Researcher: The target is a GNAT family acetyltransferase from Ferrithrix thermotolerans, possibly just one domain of it: MKVCPSCVGCENESQADLIEEFNPEFPPEFLPDLRREMRLELLRSRGGPELLEEIEHRNSTGTLSDGLFGFYWAYHMVPVGFVVGEFVKAGASCVVSELFVSEKYRRLGGGGDLLQAVIDLATAKGCKALEVSVLPGDRASKSIMESYGLKARAIVMQLLLS

The starting binder is a nanobody: QVQLQESGGGLVQPGGSLRLSCAASGDTSDIIVSGWYRQSPGKQRELVATIPDDPSINHVYSVKGRFTISRENAKNAWYLQMNSLKPEDTGVYYCHAALSDGSESWGQGTQVTVSS

A model of the two together, with the target as the first chain:
């Protein structure tokens, strides 16, 4: 007896798990709550405050980019993850600025699904490269990125001078 | 290991209301999403409503505006308020919990029948 696993090839299976595109200029009502959770986590992480400053600076510049996109991940129709990115260099590159999954909902595959949605979009748009920053010590995120074919290009070394 | 028990189902006339209850016991701290599903005769089981266990997430889902899910944290219980019921709402209603390890728990189901 060959039984199709519920996770592969069965259109009847998951009505509880979805990825939806959104326009970051008109974000879903729940996005601020997820961003607040991400902000709190970044403030506790090595390198996180610096990355958070970058994210907030980019977001505060208003309508600078016409290449912004977003996706959210809903687990059992509860939105618990999102990604925001931007097409840059006249569409030759795609940069992910935010990729977050609420802590209680990690390791359920949503982060990878969000990354795949970005890969699919960037491929359809003809991008030559997709870039995502990963914090030092975040081995789980690095491992997920590598399983999707991303490779580390460089490490930023920093010395703060008084 | 979470056990779920539904109550509140029954027979109701069109336009009536019912409130379903789900009581959870066992390792209830592992619940991350609480919900309700239904299965009508000859159809697949479908999602009716969900509510996150995380109070910082303020978004709930309901398939119909006349159905409202709510949660009572202190009692490990959640509810489905169904108003303006129609014959198409007839079916078996299951409470459901998704757990932090990706597993799910289901109640045995409670019959809701809407008939004139």
């Amino acid at each position: 007896m060959k039984v199709c696993p519920s996770c592969v090839g069965c259109e009847n299976e998951s009505q509880a798990d979805l990825i939806e595109e959104f326009n970051p200029e008109f974000p879903p009502e729940f996005l601020p709550d997820l961003r607040r959770e991400m902000r709190l986590e970044l403030l506790r992480s090595r390198g996180g405050p610096e990355l958070l400053e970058e994210i907030e600076h980019r977001n505060s510049t208003g309508t600078l980019s016409d290449g912004l996109f977003g996706f959210y991940w809903a687990y059992h129709m509860v939105p618990v993850g999102f990604v925001v990115g931007e097409f840059v260099k006249a569409g030759a590159s795609c940069v992910v600025s935010e990729l977050f999954v609420s802590e209680k909902y990690r390791r359920l595959g949503g982060g990878g699904d969000l990354l795949q949605a970005v890969i699919d979009l960037a491929t359809a748009k003809g991008c030559k490269a997709l870039e995502v920053s990963v914090l030092p010590g975040d081995r789980a995120s690095k491992s997920i990125m590598e399983s999707y074919g991303l490779k580390a290009r460089a490490i930023v070394m920093q010395l703060l001078l008084s | 290991q979470v056990q779920l028990q539904e109550s509140g189902g029954g027979l109701v006339q069109p336009g009536g209301s019912l409130r379903l209850s789900c009581a959870a016991s066992g390792d209830t701290s592992d619940i991350i999403v609480s919900g309700w599903y239904r299965q009508s005769p000859g159809k697949q089981r479908e999602l009716v409503a969900t509510i996150p266990d995380d109070p910082s997430i303020n978004h709930v889902y309901s398939v119909k505006g006349r159905f409202t899910i709510s949660r009572e944290n202190a009692k490990n219980a959640w509810y489905l308020q169904m108003n303006s019921l129609k014959p198409e709402d007839t079916g078996v209603y299951y409470c459901h919990a998704a757990l932090s390890d990706g597993s799910e728990s289901w109640g045995q189901g409670t019959q809701v029948t809407v008939s004139s």

Numbering runs sequentially along each chain, without an antibody scheme. What site are we looking at?

Modeller: It takes in the target's strand residues Y75, V78, P79 and V80, loop residues including H76, M77, K104, Y105 and L108, and helical residues F30, D33, L34, R36 and E37. All the structures and binding effects here come from computation, not measurement. The starting nanobody has no reliably predicted placement on the target.

Researcher: How would binding shift if the binder took on T50→G in CDR2?

Modeller: It would probably not shift. The glycine only grazes the target's V78, and with no dependable starting pose, there is no old contact to compare. The starting design remains the running best.

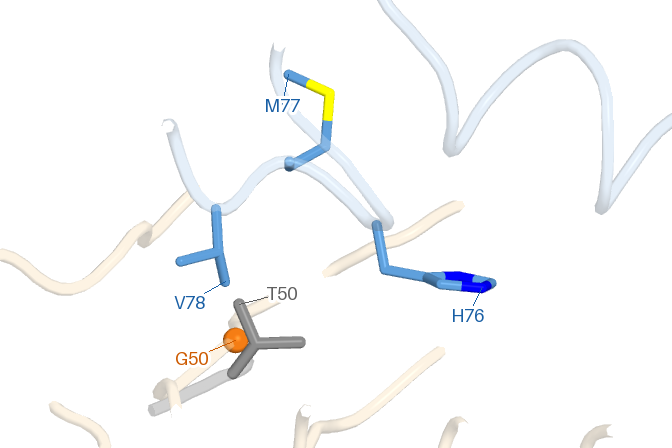
T50→G beside target H76, M77 and V78, with the old side chain gray, the new one orange and target residues blue. The close-ups each come from a single predicted structure, whose polar contacts are dashed; the text goes by what most predictions agree on, which may be fewer bonds.

Researcher: What's the predicted effect of V33→W in CDR1?

Modeller: Negative. Tryptophan is much bulkier than valine, but neither design settles into a trustworthy pose, so contacts can't explain the drop. V33 stays.

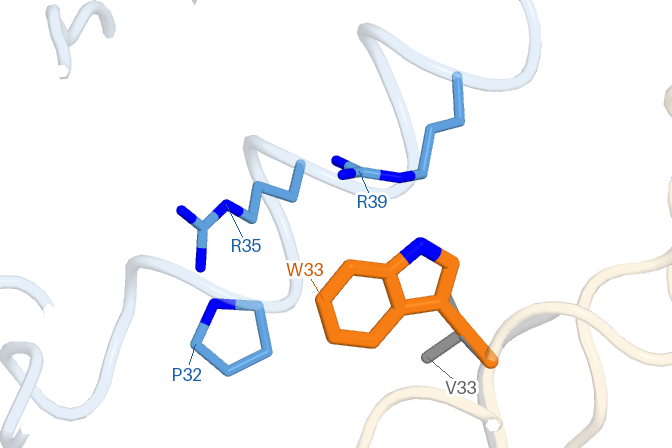
V33→W near target P32, R35 and R39, with the old binder laid onto the new pose.

Researcher: For D53→G in CDR2, is predicted binding increased, decreased or unchanged?

Modeller: Increased. The pose is uncertain with aspartate, while the glycine sits at the fringe of the target's Y105. So faint a contact hardly explains the gain. Shedding a negative charge or freeing the backbone may help the loop settle. This design becomes the running best.

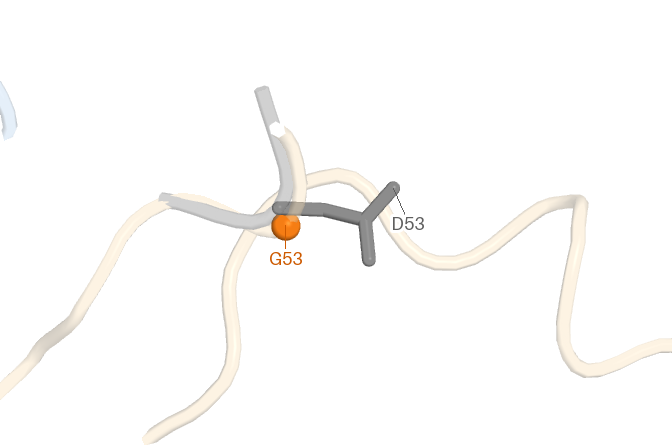
D53→G with the old binder laid onto the new pose and no target residue close enough to draw.

Researcher: Suppose someone swaps in P52→T next door. Would that be an upgrade?

Modeller: Yes, a predicted upgrade. Proline and threonine both rest against the target's V78, but the pose moves. The binder's D54 now meets target K104, and its H59 hydrogen-bonds to target D33 and leans on L34. Releasing proline's rigid ring plausibly lets CDR2 reach these partners. T52 joins G53 in the running best.

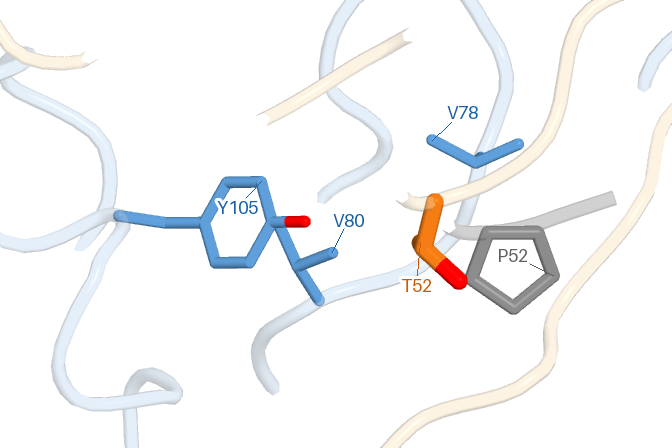
P52→T with target V78, V80 and Y105.

Researcher: What would happen to binding with S56→I, also in CDR2?

Modeller: It would likely weaken sharply. Serine lies lightly by the target's charged R36 and E37, whereas isoleucine sits against hydrophobic V78 in a shifted pose. The binder's A98 gains target Y75, but its D54 loses K104, and its H59 loses both F30 and the hydrogen bond to D33. The new greasy contact seems to come at the expense of a better overall fit, so S56 stays.

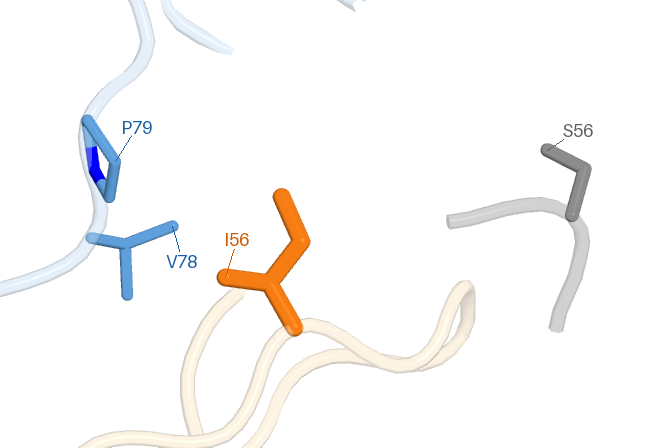
S56→I near target V78 and P79, with the old binder laid onto the new pose.

Researcher: And the effect of D54→E with S56→T, in brief?

Modeller: Strongly negative, by prediction. In the running best, D54 lies against the target's K104 and S56 skims R36 and E37. The new design has no dependable pose. Both mutations look conservative, keeping the charge and the hydroxyl, but each adds bulk that the loop may not tolerate. Their effects can't be separated, and neither is kept.

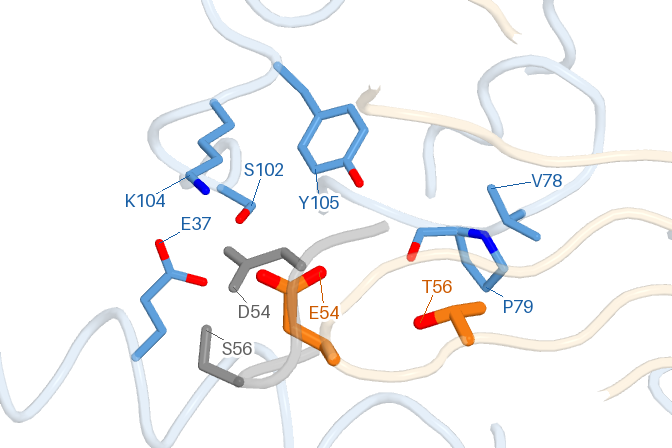
D54→E and S56→T laid onto the earlier design's pose, near target E37, V78, P79, K104 and Y105.

Researcher: How would you classify A98→V with D101→G, both in CDR3?

Modeller: Predicted binding is increased. Alanine touches the target's H76, and valine reaches both H76 and Y75, a sensible use of extra hydrophobic surface beside two rings. D101 has no consistent partner, while glycine brushes target L108. The gain comes even though the binder's Y37 and E104 lose hydrogen bonds to H76 and its H96 loses contact there. Neither mutation can be credited alone, and both enter the running best.

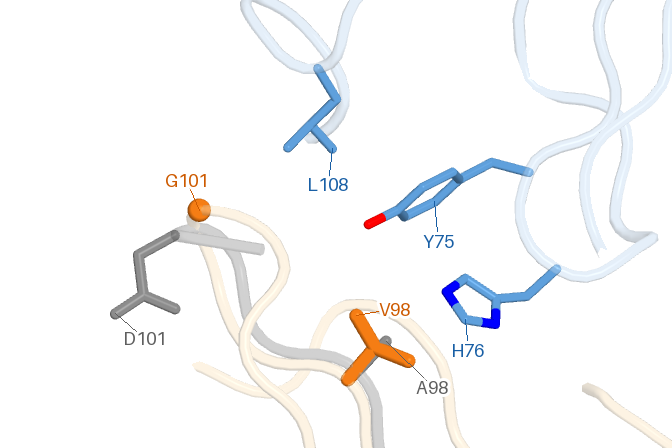
A98→V and D101→G with target Y75, H76 and L108.

Researcher: Would T52→I in CDR2 with G102→D in CDR3 be an upgrade?

Modeller: No, a large predicted downgrade. T52 rests on the target's V78, and G102 just reaches Y75 and L108. With the mutations, the binder can't be placed reliably. Isoleucine may be too large, or aspartate may bring an unwelcome charge near nonpolar surface. The running best stands.

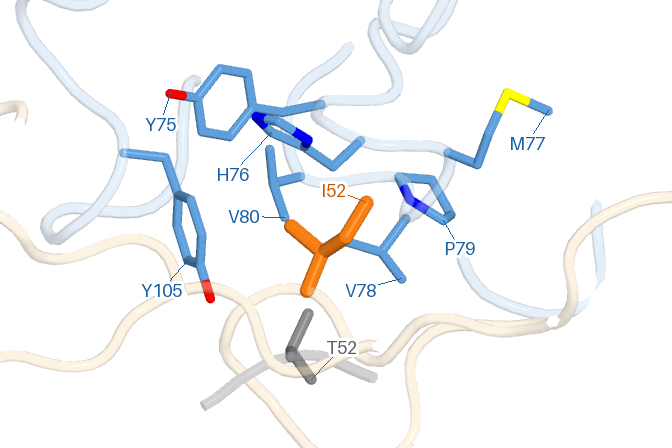
T52→I laid onto the earlier design's pose, near target residues including V78, V80 and Y105.

Researcher: How would binding respond to H59→F in CDR2?

Modeller: It would likely weaken. Histidine nestles among the target's F30, D33, L34 and P79, hydrogen-bonding to D33 and the backbone of P79. Phenylalanine keeps F30 and P79 and adds V78, but its ring has no nitrogens to make those bonds. The binder's T50 also stops pressing against target H76. This spot appears to favor a ring that is also polar, and H59 is retained.

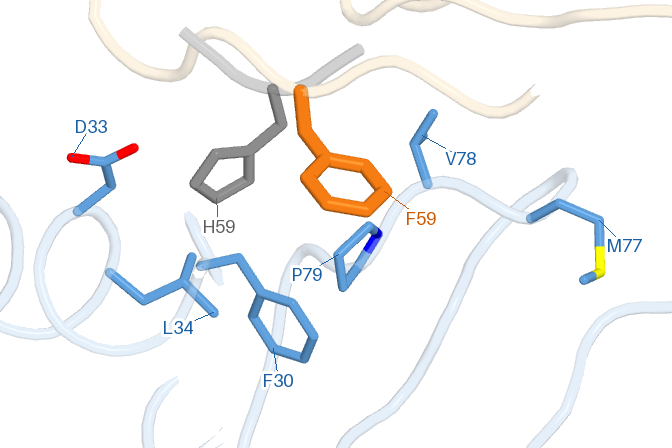
H59→F among target F30, D33, L34, V78 and P79.

Researcher: What's the expected effect of T52→I with S56→N?

Modeller: Very negative. T52 starts against the target's V78 and S56 at the edge of R36, and the mutated binder has no convincing pose. Both mutations enlarge a CDR2 side chain, and both positions figure in earlier losses, so either could be responsible. Neither carries forward.

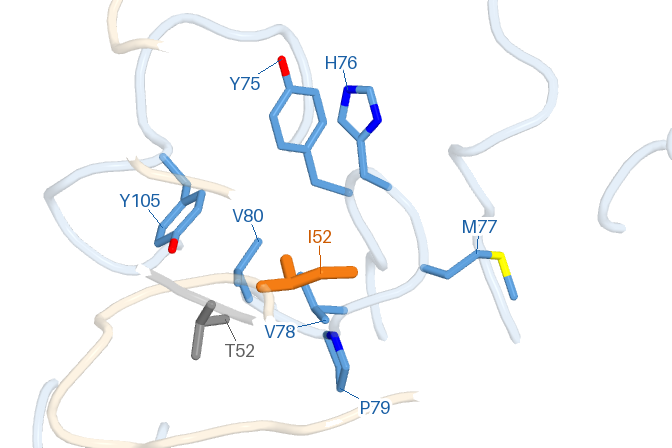
T52→I laid onto the earlier design's pose, with target V78, P79, V80 and Y105 among the residues drawn.

Researcher: With I51→V and I57→R in CDR2, does predicted binding rise, fall or hold?

Modeller: It falls steeply. Position 51 only skirts the target's V78 either way. I57 lies against target Y105, whereas arginine forms a salt bridge with E37 and a hydrogen bond to the backbone of P79. Meanwhile the pose moves, and the binder's H59 loses L34 and its hydrogen bonds to D33 and P79. The new polar contacts apparently don't repay those losses, though the valine may contribute too. Both isoleucines stay.

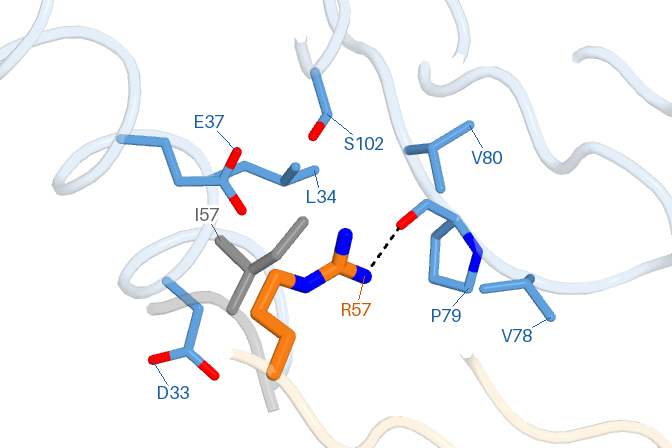
I57→R near target D33, L34, E37 and P79.

Researcher: Say we swap in T50→S and I51→D. Is that an upgrade?

Modeller: No, a predicted downgrade. Serine keeps threonine's hydrogen bond to the backbone of target H76 but, lacking the methyl, loses the snug contact with that residue. Aspartate, like I51, is only marginally near target V78, and the binder's I32 gains target K104. The cost could lie in the missing methyl or in charging a position that usually faces the nanobody's core. The running best is unchanged.

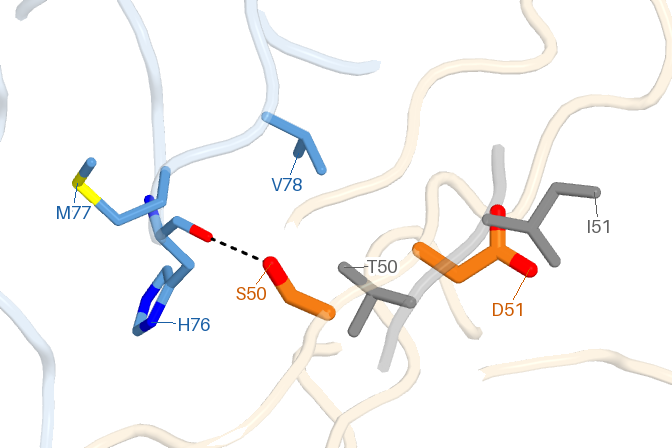
T50→S and I51→D with target H76, M77 and V78.

Researcher: Which way would binding move with T50→Y?

Modeller: It would likely weaken a great deal. Threonine fits against the target's H76 and bonds to its backbone, while with tyrosine no credible pose emerges. Tyrosine also has a hydroxyl, but at the end of a large ring that probably can't fit here. T50 stays.

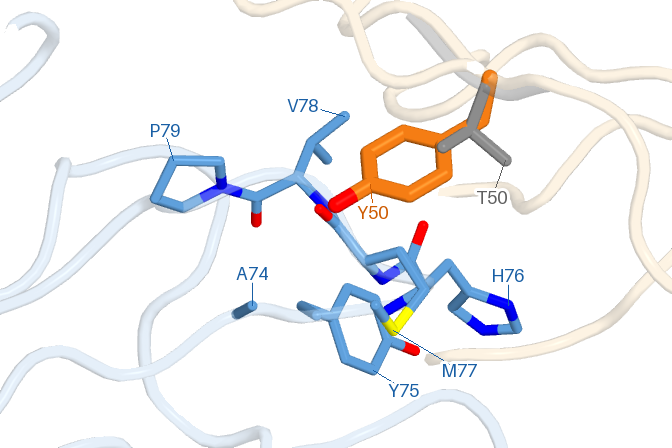
T50→Y laid onto the earlier design's pose, near target Y75, H76, M77 and V78.

Researcher: In a word or two, what's the effect of I32→V in CDR1 with S56→D?

Modeller: Strongly negative, as modelled. I32 leans on the target's Y105 and hydrogen-bonds to it through its own backbone, and S56 is just within reach of R36. The mutated binder has no settled placement. Valine could loosen the fit to Y105, but every design replacing S56 has fared far worse, which casts suspicion on the aspartate. Neither is adopted.

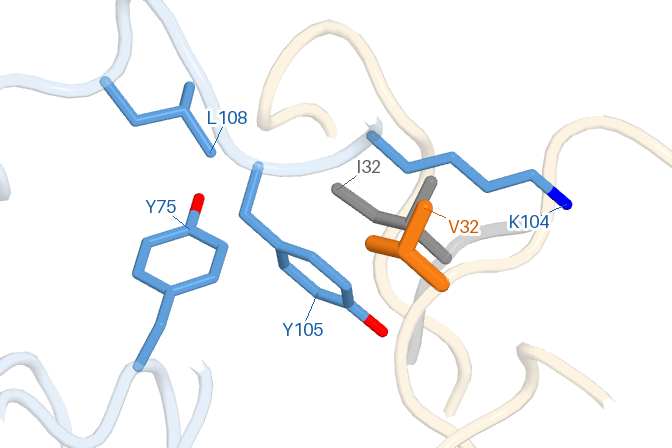
I32→V with target Y75, K104, Y105 and L108.

Researcher: Take T50→G again, now on the running best. Is predicted binding increased, decreased or unchanged?

Modeller: Decreased, by a wide margin. Glycine gives up the contact and hydrogen bond with target H76, leaving only a glancing approach to V78. The binder's D54 gains a salt bridge to K104 and its H96 meets H76, but its V33 loses Y75 and its H59 loses the bond to D33. The same mutation is neutral in the starting design, presumably because threonine has no established interface to support there. T50 stays.

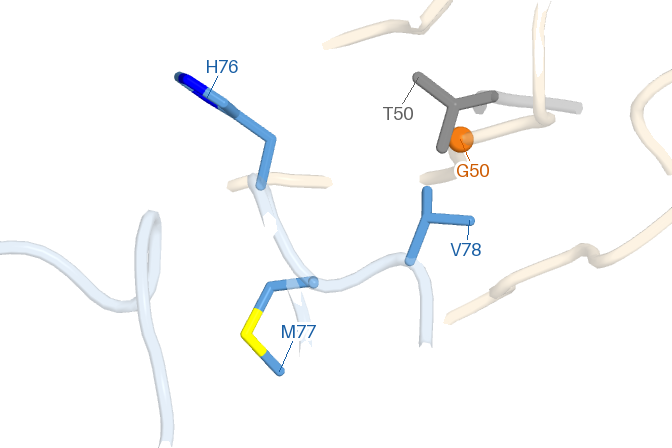
T50→G with target H76, M77 and V78.

Researcher: Which design comes out best overall?

Modeller: The one carrying P52→T, D53→G, A98→V and D101→G. It is predicted to bind far better than the start, with moderate confidence in the interface. Its sequence is: QVQLQESGGGLVQPGGSLRLSCAASGDTSDIIVSGWYRQSPGKQRELVATITGDPSINHVYSVKGRFTISRENAKNAWYLQMNSLKPEDTGVYYCHAVLSGGSESWGQGTQVTVSS

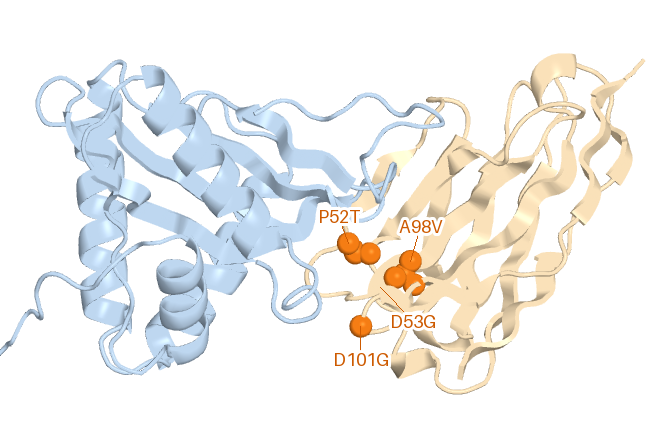
The final complex, with the target pale blue, the binder pale orange and side chains that differ from the start as orange spheres.

Researcher: So what does this target want from a binder?

Modeller: The predictions favor a close fit along the target's Y75 to P79. The binder's compact, hydrophobic V33 and V98 cover Y75 and H76, while framework L47 and Y61 meet M77. Threonine suits position 50, where it both fits against H76 and bonds to its backbone, and position 52, beside V78. On one flank, the binder's hydrophobic I32 and I57 hold target Y105, with acidic D54 next to K104. On the other, its H59 offers a polar ring that contacts F30 and L34 and bonds to D33 and P79.

They also favor glycine at binder position 53, glycine at 101 when paired with V98, and the small serine at 56. They argue against a bulky or absent side chain at 50, a purely hydrophobic ring at 59, and new contacts, even salt bridges, that come at the cost of H59's hydrogen bonds.